Minibinder variants against an Eimeriidae trafficking protein particle complex subunit

A phenylalanine on a target helix is the most distinctive residue of this site. Leucine, proline and tyrosine side chains continue the hydrophobic surface around it, with acidic residues at either end and loops alongside. The target is a trafficking protein particle complex subunit from Eimeriidae, possibly a single domain of it.

Target sequence: MSVACVCYVGRQSEPLCFRVYGDTEELPMQFAAYAALDVIDERLASEQQPGAPGGPSGGDSYLGLAGPSLGTAQDASLFAYAAPTGLKIIVALTLRGALQEQELRAFFKRLHRLYADAVSNPFFLDTVETPRFLSQLDAIVQYYTDRLETP

Starting minibinder, 81 residues: SEAERKLQSLVEFAERIGLYELARLIRELRDAVREGDKRRMEEQLRKVEREFRRMARKRPSKEYLMRFFEIIEKLVERAMQ

A model of the two together, with the target as the first chain:
Amino acid sequence: MSVACVCYVGRQSEPLCFRVYGDTEELPMQFAAYAALDVIDERLASEQQPGAPGGPSGGDSYLGLAGPSLGTAQDASLFAYAAPTGLKIIVALTLRGALQEQELRAFFKRLHRLYADAVSNPFFLDTVETPRFLSQLDAIVQYYTDRLETP
Amino acid sequence: SEAERKLQSLVEFAERIGLYELARLIRELRDAVREGDKRRMEEQLRKVEREFRRMARKRPSKEYLMRFFEIIEKLVERAMQ
Repeated sequence: MSVACVCYVGRQSEPLCFRVYGDTEELPMQFAAYAALDVIDERLASEQQPGAPGGPSGGDSYLGLAGPSLGTAQDASLFAYAAPTGLKIIVALTLRGALQEQELRAFFKRLHRLYADAVSNPFFLDTVETPRFLSQLDAIVQYYTDRLETP
Repeated sequence: SEAERKLQSLVEFAERIGLYELARLIRELRDAVREGDKRRMEEQLRKVEREFRRMARKRPSKEYLMRFFEIIEKLVERAMQ
């Protein structure tokens, strides 16, 4: 199982959704995810420099590897995505083979679309962490977990 | 309990990454949760909060440490109910 964790964090660093997979320990992984936010902030700040890859005019929401900065709970690598709205998505992967970065980018785009659909719902009240959202999230994770790496 | 198990895994993680004072304080919080002593749980939670505020070094930054502390706080508050 390549995917250990998917974490959605809002513009004000509020926890929007946190989901672990396999034998992943929740609190250590949440700690690692919050540590990754510092790395995300640094990369977003550096993207304001002229000519930098992914600068303001070239905006790419995928940020790549963002952790761990203090170690990890499950030997996972944390990857990050930051939408222009301020939404951040952090995915922890336990890779044993080569990362398929094109698939990871697609995974993030699908995760972002899931969130965007959920908050665009006219009956949306105060949380995305509903049984329906989590079921859809789990299905997306299941689809990608064998596609993110080659043996 | 669920809270006790989660706090134990955090103790082990903190020890592995060298946060020994945090690990000690989380262990004391875990013990209070196991015993169901609400007054002691609140006392230990405040001690953990102070340790996170004191940890003003590398990563996570203080802002993100306090967000993580809020997760622990909610976990323990559920155990009080």

The structures and binding effects described here, however plausible, were computed and not measured.

In the starting model, that phenylalanine, target F31, was surrounded by binder F13, L19, L65 and F68. Binder helix 1 lay against target E25 through P28 and the target loop from L70 to A73. Binder helix 4 followed the target helix from L27 to D38 and also reached target S13 and E14. Each trial made one mutation in the parent, meaning the best binder up to that point.

In trial 1, Y64W seemed to hurt predicted binding badly. The parent's tyrosine, on helix 4, had rested against target Y34, L37 and D38, whereas the variant could not be placed reliably on the target. The larger ring may have been hard to accommodate in this parent, though there were no dependable contacts to confirm that. The starting design was kept.

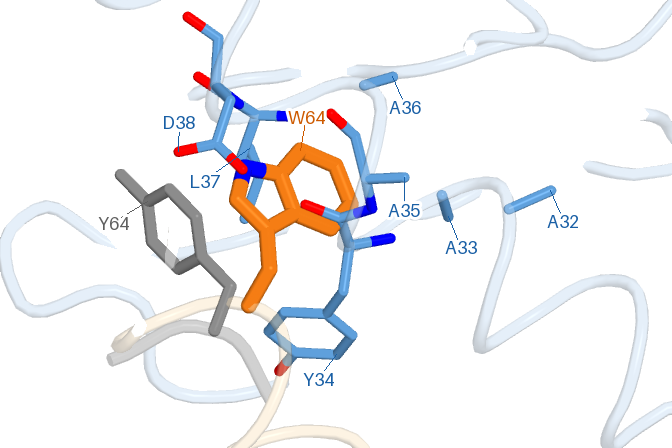
Y64W laid onto the parent's pose, with the old side chain in gray, the new one in orange and target residues, including Y34, L37 and D38, in blue. The close-ups each come from a single predicted structure, whose polar contacts are dashed; the discussion ignores those that don't recur across predictions.

The predicted outcome of R59F in trial 2 was a loss of engagement. The loop arginine had only grazed target A35 and D38. Phenylalanine found no steady partner, and the binder shifted on the target. A positive charge near the acidic D38 may have mattered more than such light contact suggested. The mutation was dropped.

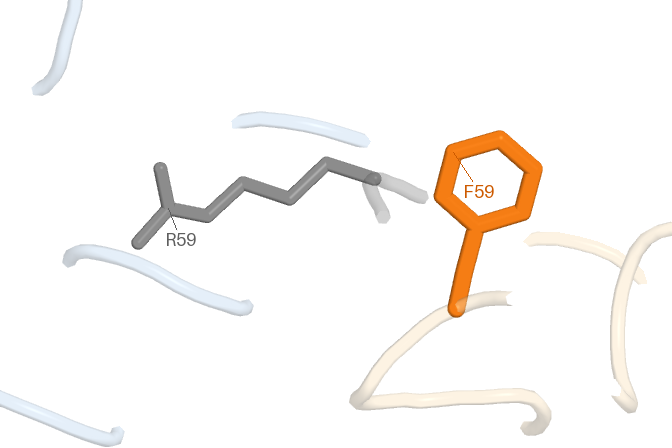
R59F, with the parent laid onto the variant's pose and no target residue near enough to draw.

With F68T, in trial 3, the binder was predicted to hold the target far less firmly. The helix 4 phenylalanine had covered target L27, Q30 and F31, and without it no convincing bound arrangement emerged. A short, polar threonine probably could not cover the same surface.

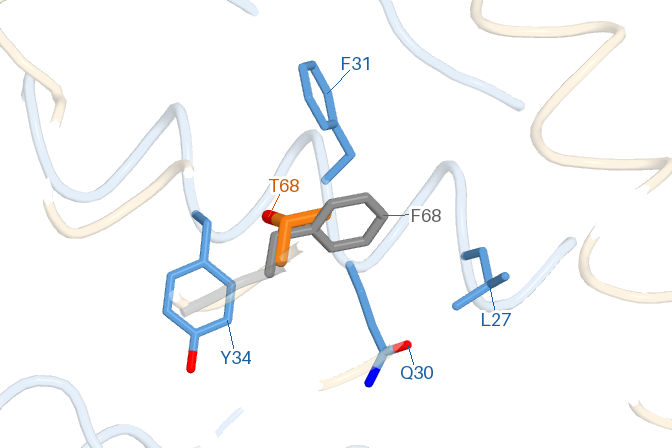
F68T placed on the parent's pose beside target L27, Q30, F31 and Y34.

Trial 4, S61E, appeared to do great harm to modelled binding. This loop serine had hydrogen bonded to target D38 through both its backbone and its side chain. The variant's position on the target was uncertain. Glutamate removed the small hydroxyl-bearing side chain and brought a negative charge toward D38, and either change could have contributed.

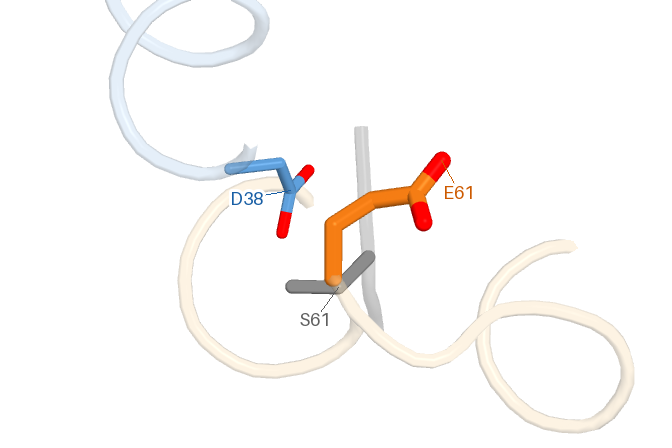
S61E overlaid on the parent's pose next to target D38.

For F68V in trial 5, the computed outcome was a large loss. Valine still touched target Q30 and F31 but no longer reached L27. Elsewhere, binder L10 and F52 gained contact with target F31, and binder I72 met target L27 as binder K6 stopped packing against it. This rearrangement apparently did not make up for the missing ring.

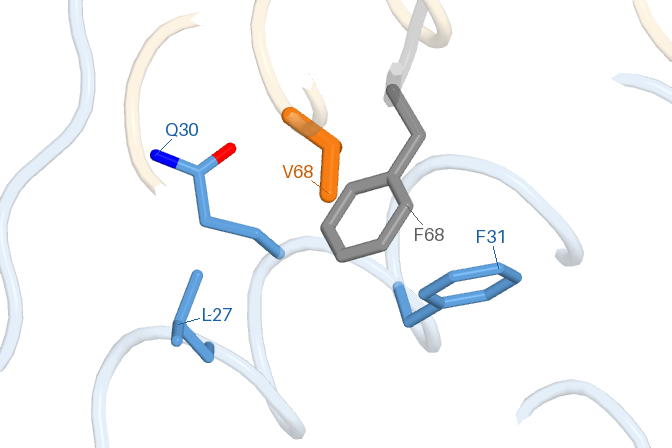
F68V with target L27, Q30 and F31.

With L10Y in trial 6, the modelled hold on the target was much weaker. The helix 1 leucine had sat against target L27, and the variant had no trustworthy placement. A contact between two leucines may have left little room for a rigid ring with a polar tip.

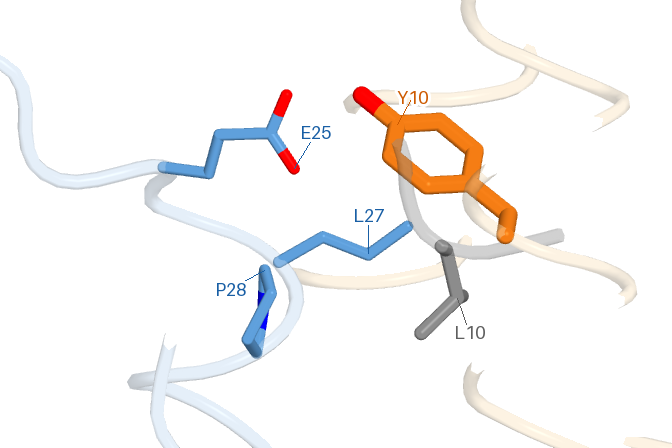
L10Y near target E25, L27 and P28.

F68M, in trial 7, looked severely damaging to predicted binding. The parent's contacts with target L27, Q30 and F31 gave way to a poorly defined complex. Methionine is hydrophobic and fairly close to phenylalanine in size, which suggested that the flat, rigid shape of the ring also mattered.

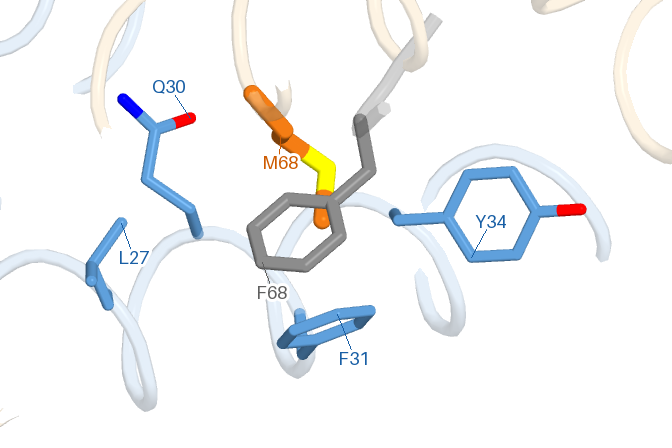
F68M among target L27, Q30, F31 and Y34.

The outcome of S9D in trial 8 was a steep fall in predicted engagement. The helix 1 serine had lain against target E25, which was already close to binder E12. The variant could not be positioned with confidence, so repulsion from another acid in that cluster remained only a likely explanation.

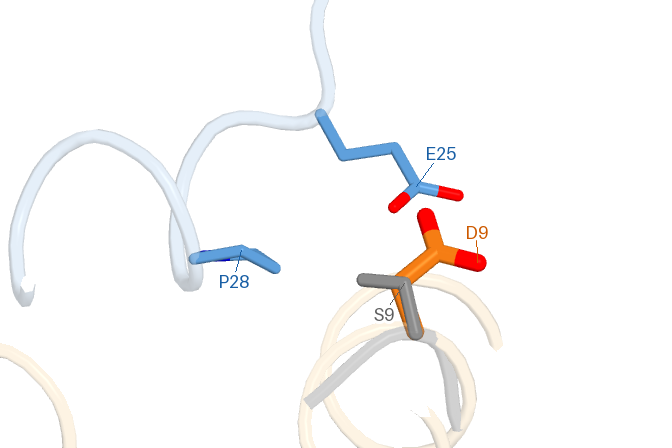
S9D set on the parent's pose beside target E25 and P28.

Carrying L65V in trial 9, the binder was expected to grip the target far more weakly. The helix 4 leucine had helped enclose target F31, and the variant lacked a reliable binding mode. Valine is shorter and less favorable in a helix, so it may have weakened both the contact and the structure supporting it.

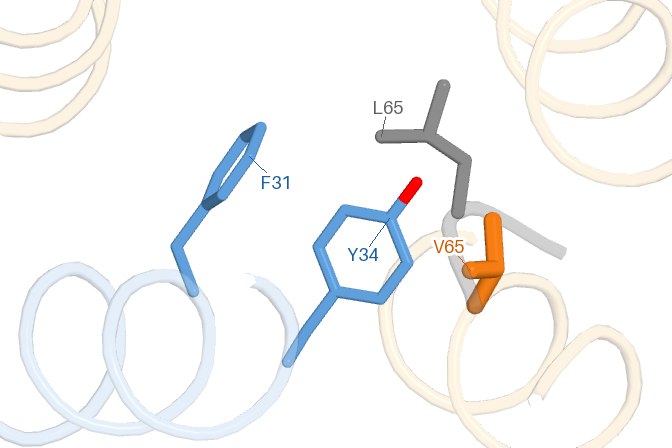
L65V with target F31 and Y34.

In trial 10, F68W seemed to impair computed binding greatly. No dependable interface replaced the phenylalanine's packing against target L27, Q30 and F31. Aromatic character alone was evidently not enough, and the fused ring may have been too wide for the space.

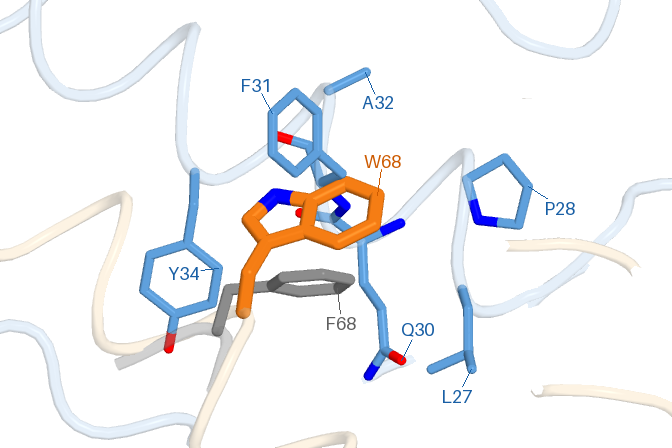
F68W on the parent's pose, with target residues including L27, Q30, F31 and Y34.

The predicted result of F68R in trial 11 was a heavy loss, and the model left the binder's location unresolved. Arginine would have put a flexible, charged group where phenylalanine had met the hydrophobic target L27 and F31, probably a poor match in both shape and polarity. The starting design was still the parent.

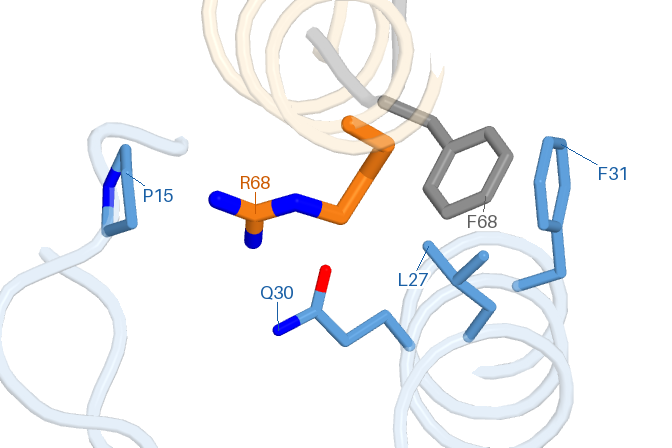
F68R near target P15, L27, Q30 and F31.

With R67H, in trial 12, the binder was predicted to hold the target more firmly. The helix 4 arginine had touched target S13, E14 and Y34. Histidine kept S13 and E14 but exchanged Y34 for P15. On helix 1, binder F13 lost target T72 and gained G71, while binder R16 formed a hydrogen bond to the G71 backbone. The compact ring may have fitted the target loop around P15 better, although the adjustments on helix 1 could also have helped. This variant became the parent.

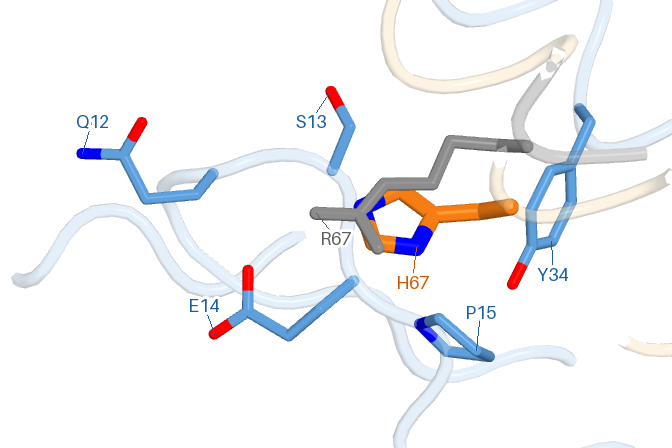
R67H beside target Q12, S13, E14, P15 and Y34.

Trial 13, F52Y, appeared to weaken predicted binding sharply. This helix 3 phenylalanine had only brushed target F31, yet the variant had no credible placement. So light a contact did not explain the result. The added hydroxyl may have disturbed the binder's own core.

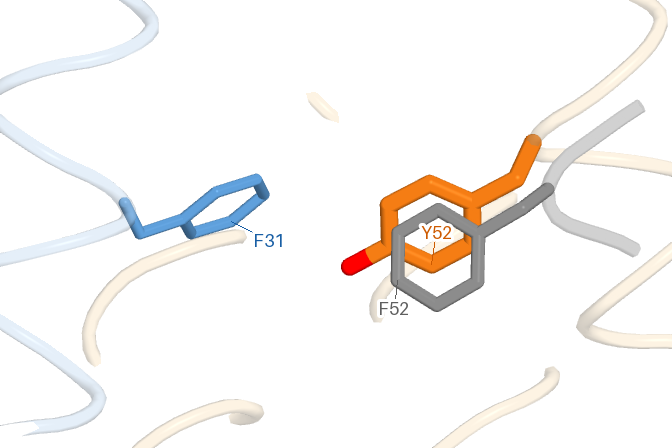
F52Y next to target F31.

For S61Y in trial 14, the modelled outcome was a large loss of engagement. The parent's serine still hydrogen bonded to target D38, while the variant's interface could not be defined. As with glutamate, a much larger side chain may have been unable to reproduce the serine's close approach from the loop.

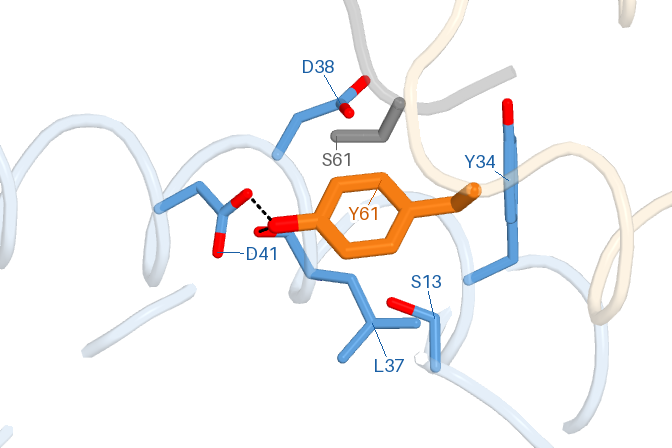
S61Y with target S13, Y34, L37, D38 and D41.

With K6Y in trial 15, the computed hold on the target was far looser. The helix 1 lysine had formed a salt bridge with target E26 and leaned on L27, and the variant settled into no reliable position. Tyrosine could offer hydrophobic surface but no positive charge, making the lost ion pair a plausible cause.

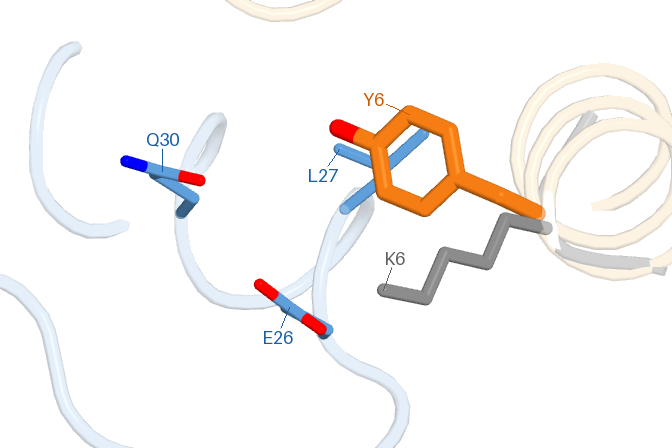
K6Y superposed on the parent's pose near target E26, L27 and Q30.

F68S, in trial 16, seemed very costly to predicted binding. The bound arrangement became uncertain, and the small, polar serine presumably left bare the surface of target L27, Q30 and F31 that the ring had covered. The R67H design remained the parent.

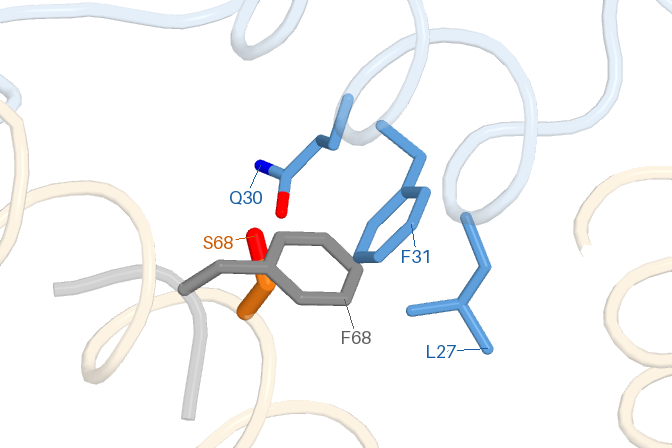
F68S beside target L27, Q30 and F31.

The predicted outcome of F13Y in trial 17 was an improvement. On helix 1, tyrosine retained the phenylalanine's contacts with target P28 and F31 but no longer packed against G71. Binder S9 gained target P28, binder I17 gained target L70 and binder K62 gained target D38, while binder S61 lost its hydrogen bond to D38. The hydroxyl had no clear partner in this model, so the benefit may have come from a subtle reseating of the binder. F13Y was carried forward with R67H.

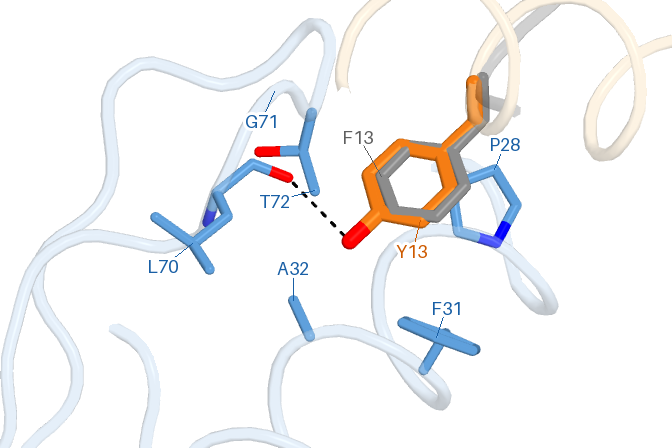
F13Y among target P28, F31, A32, L70, G71 and T72.

With Y64W on this new parent, in trial 18, the binder held the target more firmly in the prediction. The tyrosine had by now been lying against target Y34, A35, L37 and D38 and hydrogen bonding to D38. Tryptophan preserved all of this and extended to target F31, which binder F52 also came to contact. The same mutation had been very harmful in trial 1, so its effect depended on R67H, F13Y or both, perhaps because they seated the binder in a way that admitted the larger ring. Y64W was kept.

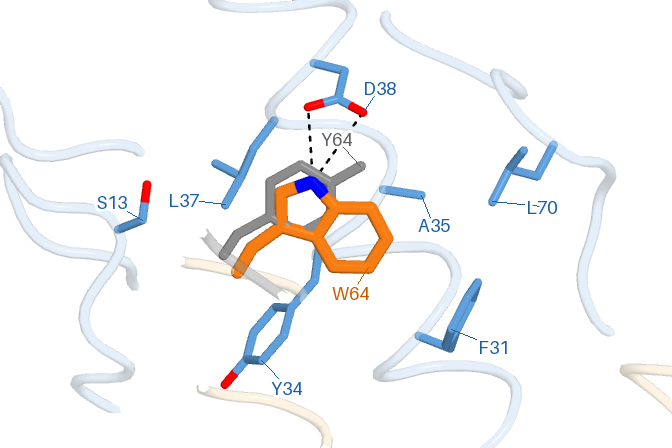
Y64W with target S13, F31, Y34, A35, L37, D38 and L70.

In trial 19, Y13W seemed to hurt modelled binding severely. In the current parent, the tyrosine touched target P28, F31 and A73 and hydrogen bonded to the backbone of G71. The variant could not be placed with any assurance. Since phenylalanine had been tolerated without a hydroxyl, the bulk of tryptophan was a likelier cause than the lost hydrogen bond alone. The parent was retained.

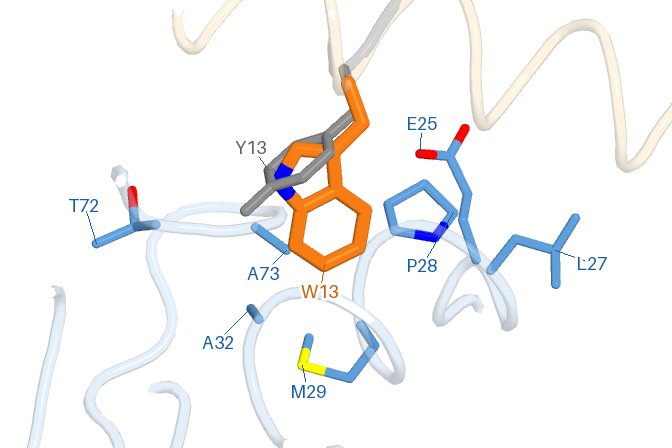
Y13W laid onto the parent's pose, with target residues including P28, A32, T72 and A73.

The best design overall combined F13Y, Y64W and R67H. It ranked far above the start in predicted binding, and its interface was modelled with confidence.

Final sequence: SEAERKLQSLVEYAERIGLYELARLIRELRDAVREGDKRRMEEQLRKVEREFRRMARKRPSKEWLMHFFEIIEKLVERAMQ

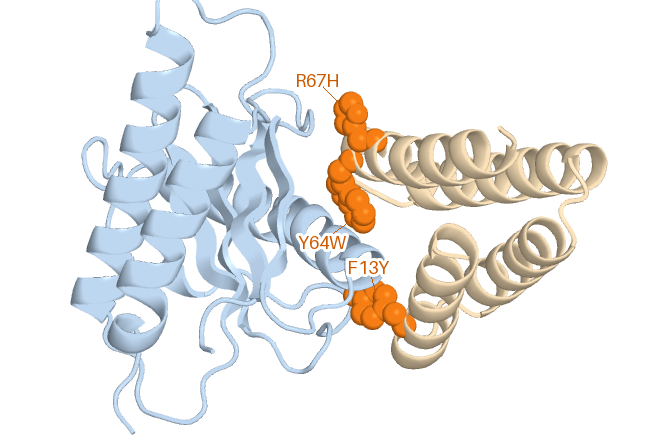
The whole final complex, with the target in pale blue, the binder in pale orange and the side chains changed by F13Y, Y64W and R67H as orange spheres.

The predictions favored a binder that enclosed target F31 in closely fitted hydrophobic side chains, here Y13, L19, F52, W64, L65 and F68. Binder position 68 called for phenylalanine against target L27, Q30, F31 and Y34, since every smaller, larger, flexible or charged replacement tried was far worse. Position 13 did best with tyrosine, which in the final model reached the backbone of target G71. Position 64 favored tryptophan, spanning target F31 to D38, but only in the parent that already carried Y13 and H67. Histidine was preferred to arginine at position 67, against the target loop from S13 to P15.

Around that center, the models favored positive charges facing the acidic ends of the site, with binder K6 at target E26 and binder R59 at target D38. They preferred serine at binder positions 9 and 61, although S61 was no longer a contact in the final design. They argued against acids at either serine, against tyrosine at binder positions 6, 10, 52 and 61, against phenylalanine at 59 or tryptophan at 13, and against shortening binder L65 to valine.